The target is a bacterial protein of the VOC family, or possibly one domain of it. The site spans several β-strands and neighboring loops, with a mixture of aromatic, aliphatic and polar side chains.

Target sequence: MSGKIAWTDLTVADAQSIRDFYSNVVGWEPEAVRMGEYDDFNMVAPGSNEPSAGICHARGSNADLPPVWMIYITVDDLQKSLEECQRLGGKVLKPPRENSQYAVIEDPAGAICTLYQQ

Starting nanobody: QVQLVEYGGGSVQAGGYLRLSCVASGSISSFDFMGWYRQAPGKERELVASIFSDGDIYYADSVKGRFTISRDNAKNTVYLQMNSLKPEDTAVYYCAAFFGGIPEKPYWGQGTQVTVSS

All structures and binding effects here come from computation, not measurement. Residues are numbered sequentially along each chain, not by an antibody scheme. Each round edits the nanobody and is compared with the current lead, the best design up to that point.

What happens when Glu104Lys and Tyr107Lys are made together in CDR3? Glu104 rests against the target's Trp7 and Asn42, while Tyr107 grazes its Tyr116. The pair is computed to be favorable and becomes the current lead. Lys104 lies against the target's Val33 and Met35 and forms a salt bridge with its Asp40, while Lys107 makes no lasting contact. The salt bridge may help, but neither edit is tested alone.

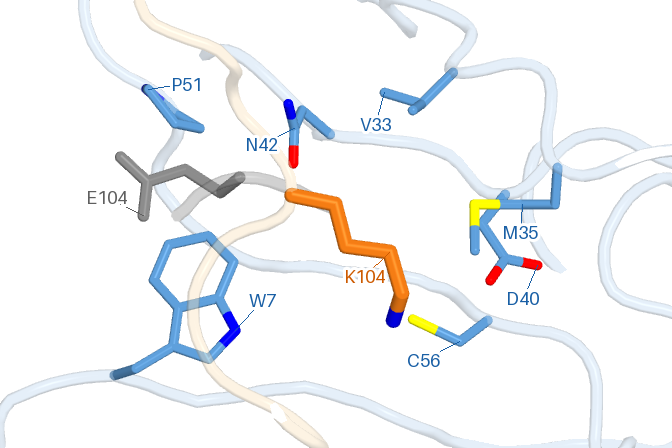
Glu104Lys near target Trp7, Val33, Met35, Asp40 and Asn42, with the old side chain gray, the new one orange and target residues blue. Only one of the repeated predictions is pictured each time, with dashes for its possible hydrogen bonds; a bond that most other predictions lack is treated as absent in the text.

How does Phe99Tyr fare in CDR3? Phe99 leans on the target's Tyr116. The edit comes out ahead in the prediction and is carried forward. Tyr99 keeps the aromatic ring and adds a hydroxyl, but only brushes the target's Gln101 and Tyr116, so the contacts do not explain the gain.

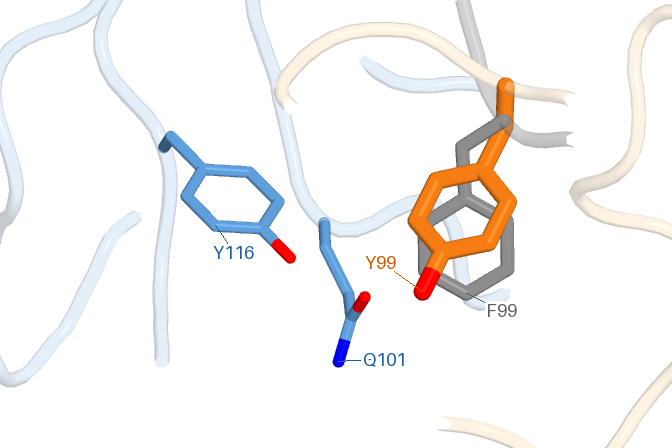
Phe99Tyr with target Gln101 and Tyr116.

What follows from Ser27Arg in CDR1 together with Phe98Asp in CDR3? Ser27 skims the target's Asn99, and Phe98 sits against its Val33 and Met35. The calculation strongly disfavors the pair, and it is dropped. No reliable binding arrangement emerges. A carboxylate probably suits those hydrophobic neighbors poorly, though the arginine could contribute too.

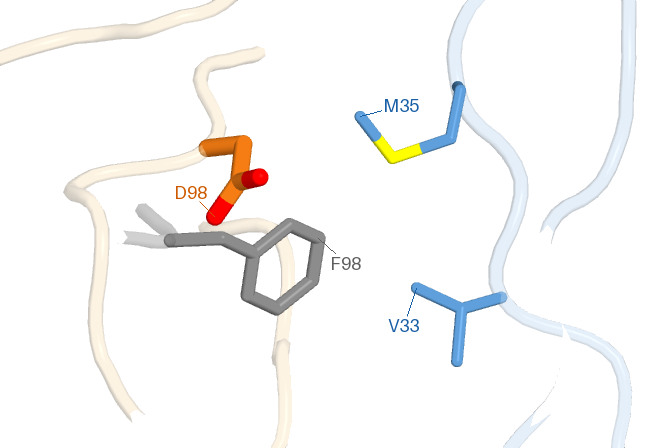
Phe98Asp with target Val33 and Met35.

What is the effect of Ser50Asn in CDR2 with Ile102Val in CDR3? Ser50 hydrogen-bonds to the backbone of target Met35, and Ile102 lightly touches the target's Trp7 and Tyr116. This variant is predicted to be highly deleterious and is set aside. Its placement on the target is uncertain. Asparagine may be too long to reproduce the serine's bond, and valine offers less hydrophobic surface, but the effects cannot be separated.

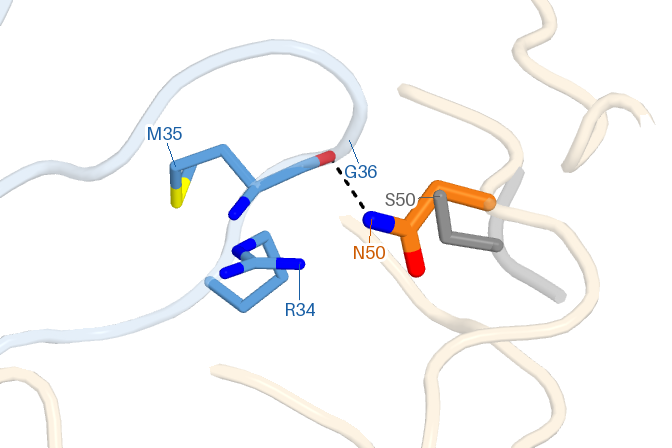
Ser50Asn with target Arg34, Met35 and Gly36.

How do Ser29Gly in CDR1 and Phe52Leu in CDR2 perform together? Ser29 just reaches the target's Glu98 and Asn99, while Phe52 nestles against its Met35 and Tyr38. They come out far behind in the prediction, and neither is kept. The model finds no dependable way to seat this binder. Either a more flexible CDR1 or the missing ring could be responsible.

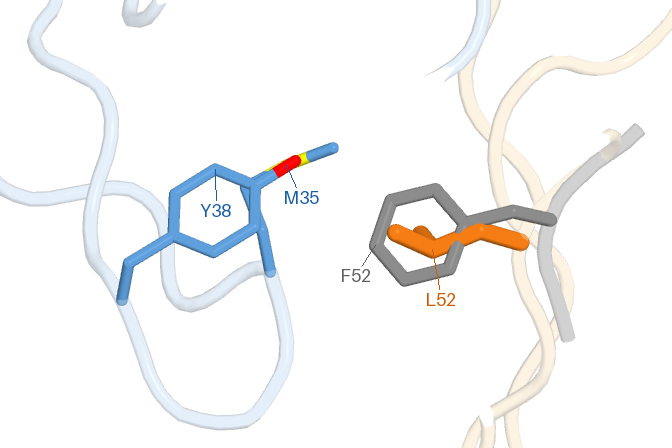
Phe52Leu with target Met35 and Tyr38.

What about Ser27Asn combined with Phe52Trp? Ser27 has only its faint contact with target Asn99, and Phe52 meets target Met35 and Tyr38. The combination is computed to be unfavorable, so the current lead stands. Asn27 has no steady partner, while Trp52 keeps Met35 but trades Tyr38 for the target's Gly60. The binder's Ser50 also loses its bond to the Met35 backbone, suggesting that the larger ring may disturb the fit around this loop.

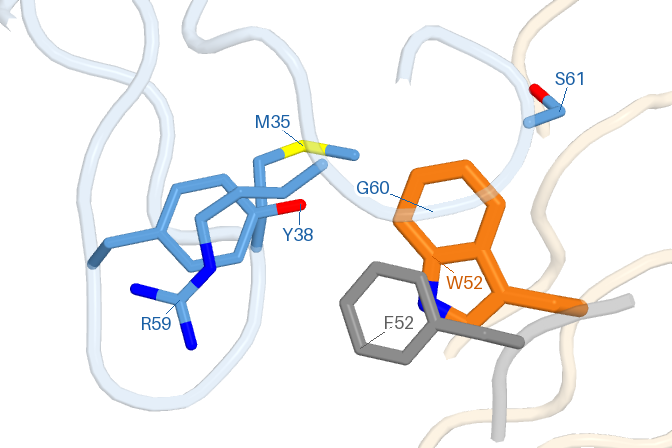
Phe52Trp with target Met35, Tyr38 and Gly60.

What do Gly101Pro and Lys104Glu, a return to the starting glutamate, do in CDR3? Gly101 grazes the target's Trp7, Tyr72 and Tyr116. Lys104 touches target Val33 and Met35, pairs with Asp40 and makes a backbone hydrogen bond to Asn42. The calculation favors the pair, which joins Phe99Tyr and Tyr107Lys in the current lead.

The binder shifts, and Pro101 settles against the target's Tyr72 and Tyr102. Glu104 keeps the bond to Asn42, hydrogen-bonds to target Trp7 and lies against Asp9, Phe41, Asn42, Gly54 and Cys56, despite sharing Asp9's negative charge. The binder's Gly100 gains a backbone hydrogen bond to target Asn62, and Ile102 now presses on target Trp7 and Tyr72, although binder Asp32 loses its bond to target Tyr102. Proline may stiffen the loop in a shape that suits glutamate, but the credit belongs to the pair.

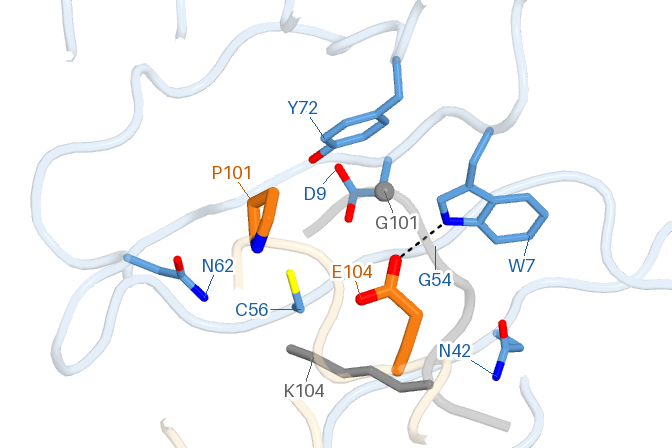
Lys104Glu and Gly101Pro with target Trp7, Asp9, Asn42, Cys56, Asn62 and Tyr72.

Where do Tyr99Val and Ile102Trp take the design? Tyr99 now rests on the target's Ser100, and Ile102 on its Trp7 and Tyr72. The result is computed to be very unfavorable and is discarded. Val99 only brushes target Tyr116, and Trp102 makes glancing contact with target Trp7 and Asp9. The bond from binder Gly100 to target Asn62 also disappears. Removing one ring and adding a bulky one nearby plausibly distorts CDR3.

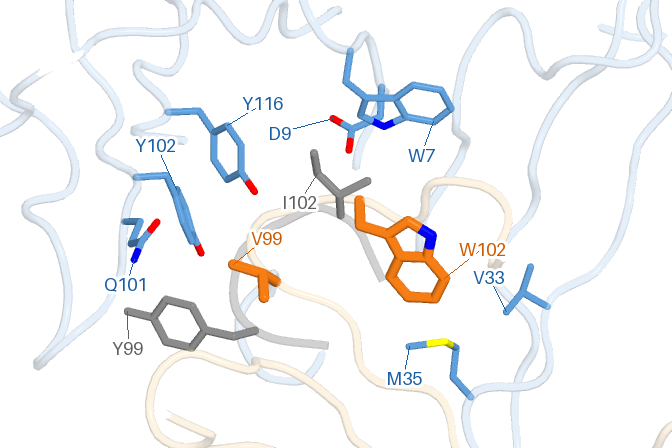
Ile102Trp and Tyr99Val with target Trp7, Asp9 and Tyr116.

What does Phe52Leu do on its own? Phe52 still lies against the target's Met35 and Tyr38. The edit is predicted to be strongly deleterious and is not adopted. Again no trustworthy complex is found, this time with Ser29 intact. Considering the tryptophan variant as well, the position seems to need a flat ring of about phenylalanine's size.

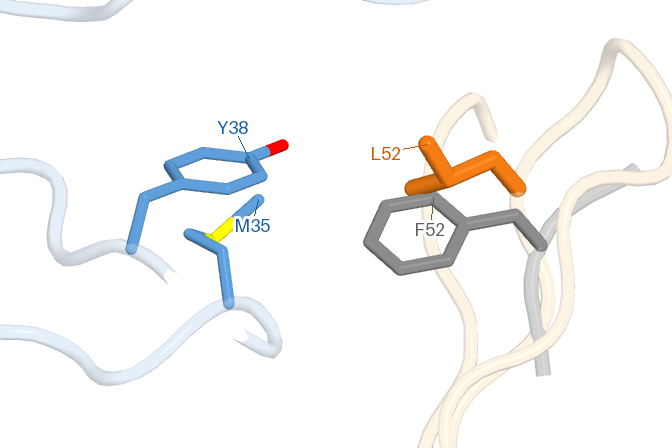
Phe52Leu with target Met35 and Tyr38.

How does the design respond to Phe98Leu? In the current lead, Phe98 contacts the target's Met35. Leucine comes out behind in the prediction, so phenylalanine stays. Leu98 has no lasting target contact. The backbone bond to target Asn62 passes from the binder's Gly100 to Pro101, and binder Asp32 gains contact with target Ser61. These adjustments apparently do not make up for losing the ring against methionine.

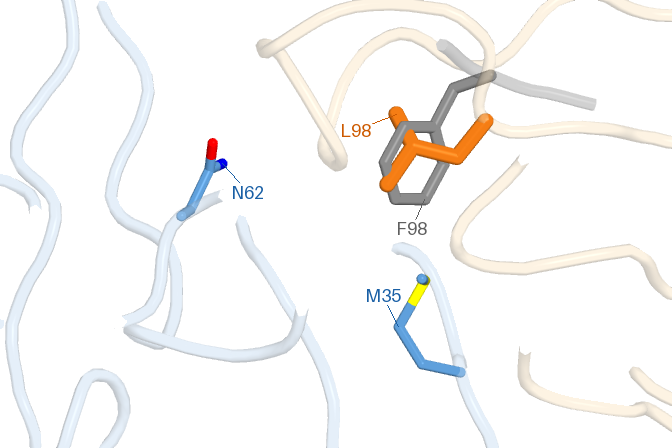
Phe98Leu with target Met35 and Asn62.

What comes of Pro101Asp? Pro101 sits against the target's Tyr72 and Tyr102. The calculation heavily disfavors the edit, leaving the current lead unchanged. The binder moves, Asp101 retains only Tyr102, and Glu104 loses its hydrogen bond to target Trp7. A rigid, nonpolar ring likely suits these tyrosines better than a charge does, and may also help position the rest of the loop.

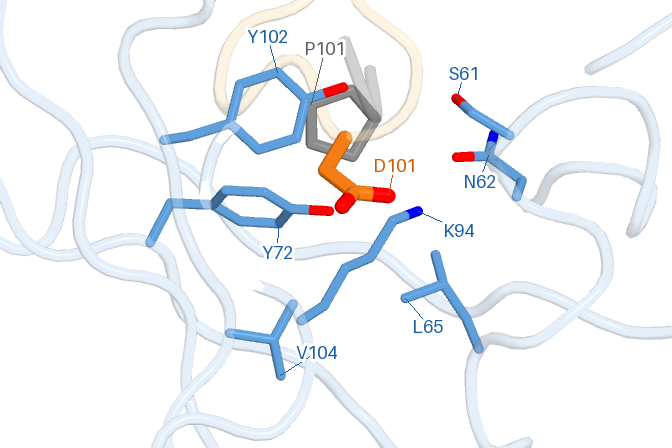
Pro101Asp with target Asn62, Leu65, Tyr72 and Tyr102.

What happens with Phe98Tyr and Glu104Arg? Phe98 touches target Met35, while Glu104 bonds to target Trp7 and Asn42 and lies close to Asp9. The pair falls far behind in the prediction and is not retained. The model cannot place the binder with any certainty. The added hydroxyl or the bulky arginine may not fit; positive charge alone is a doubtful explanation, since an earlier lead carries lysine at 104.

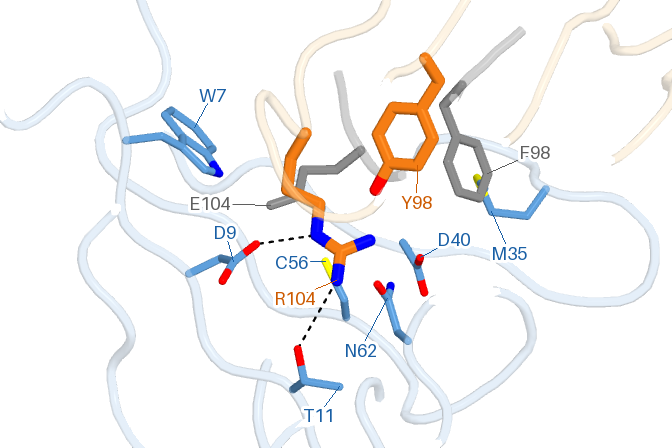
Glu104Arg and Phe98Tyr with target Trp7, Asp9, Met35, Asp40 and Cys56.

How does Asp32Tyr in CDR1 fare alongside Phe98Gln? Asp32 hydrogen-bonds to the target's Ser61, and Phe98 leans on its Met35. Together they are computed to be highly unfavorable, and both are dropped. No credible binding geometry results. Tyrosine may be too large to preserve the hydrogen bond, and glutamine puts a polar group beside methionine, so either could be the cause.

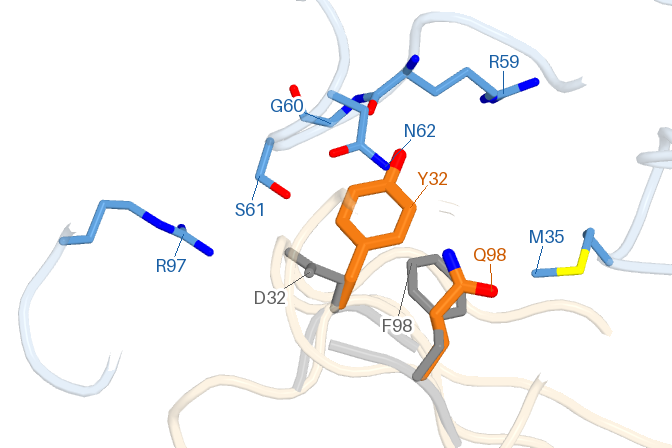
Asp32Tyr and Phe98Gln, laid onto the earlier design's pose, with target Met35 and Ser61.

What is the effect of Gly100Arg in CDR3? The backbone of Gly100 hydrogen-bonds to the target's Asn62. Arginine is predicted to be severely deleterious, so glycine remains. Arg100 touches Asn62 without that bond, and the binder shifts. Phe98 leaves target Met35 for Val33, Ile102 leaves target Trp7 for Tyr116, and Pro103 leaves target Cys56 for Trp7. The loop probably depends on glycine's small size or backbone freedom here.

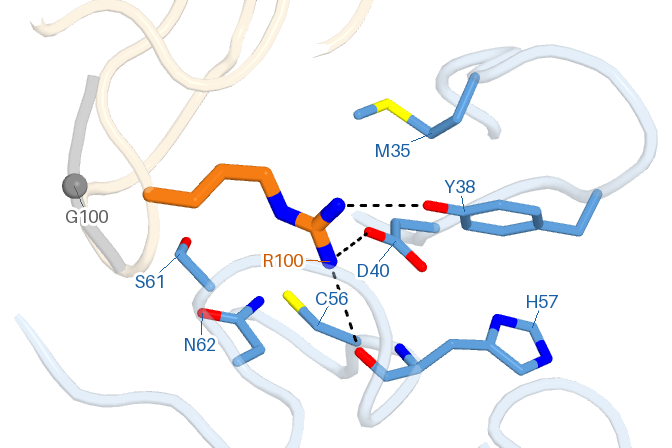
Gly100Arg with target Met35, Ser61 and Asn62.

What does Tyr99Lys bring? Tyr99 lies against the target's Ser100. The edit is strongly disfavored by the calculation and goes no further. Lys99 contacts target Tyr116 as the binder repositions, and the hydrogen bonds from Gly100 to target Asn62 and from Glu104 to target Trp7 are lost. Taken with the valine variant, this suggests that an aromatic ring at 99 supports the shape of CDR3.

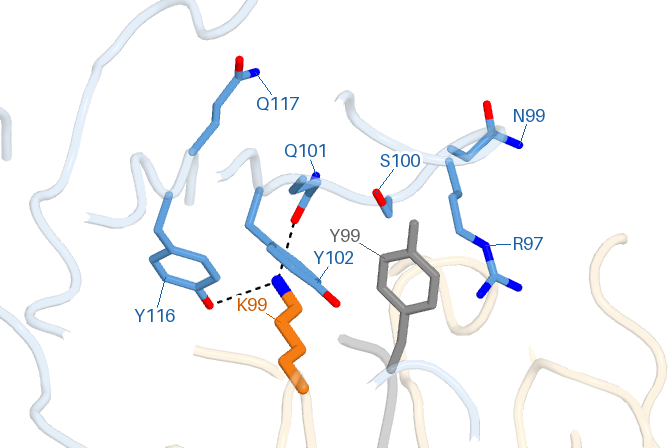
Tyr99Lys with target Ser100, Gln101 and Tyr116.

How does Tyr58Met perform in CDR2? Tyr58 covers the target's Gly36 and Glu37. In the prediction, methionine comes out far behind, and the current lead holds. Met58 reaches only Gly36. Although binder Pro101 gains a backbone bond to target Tyr72, framework Leu47 loses target Arg34 and Met35, and Ser50 loses its bond to the Met35 backbone. The broad tyrosine ring may keep this target loop seated against the nanobody.

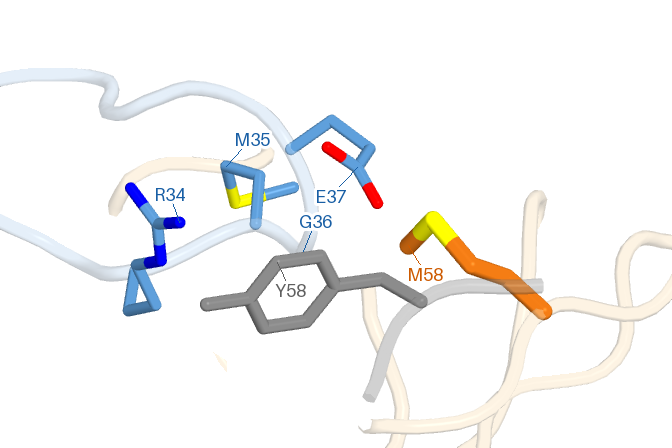
Tyr58Met with target Arg34, Met35, Gly36 and Glu37.

The best design overall comes from the seventh round and differs from the start by Phe99Tyr, Gly101Pro and Tyr107Lys. It comes out far ahead of the starting nanobody in the prediction, and its interface is modelled with confidence.

Final sequence: QVQLVEYGGGSVQAGGYLRLSCVASGSISSFDFMGWYRQAPGKERELVASIFSDGDIYYADSVKGRFTISRDNAKNTVYLQMNSLKPEDTAVYYCAAFYGPIPEKPKWGQGTQVTVSS

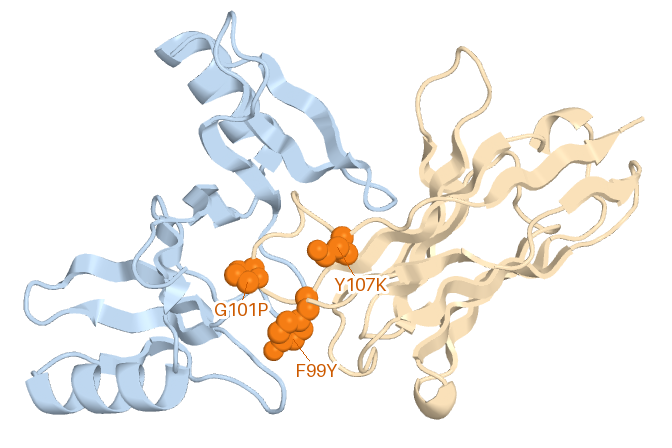
The whole final complex, with the target pale blue, the binder pale orange and side chains that differ from the start as orange spheres.

The predictions favor a binder that holds two regions of this target. Around the target's Met35 and its neighbors, they favor aromatic rings: phenylalanine at binder positions 52 and 98 and tyrosine at 58. The binder's Phe33 and Leu47 add hydrophobic contact, while Tyr37 and the small Ser50 hydrogen-bond to the target backbone.

Across the target's Trp7, Asn62, Tyr72 and Tyr102, they favor a closely fitted CDR3, with tyrosine at 99, glycine at 100 and proline at 101. Isoleucine at 102, hydrogen-bonding glutamate at 104 and aspartate at 32 in CDR1 are also retained, though they are only ever edited in pairs. The calculations argue against replacing the rings at 52, 58, 98 or 99 with non-aromatic side chains, and against a long side chain at 100 or a negative charge at 101.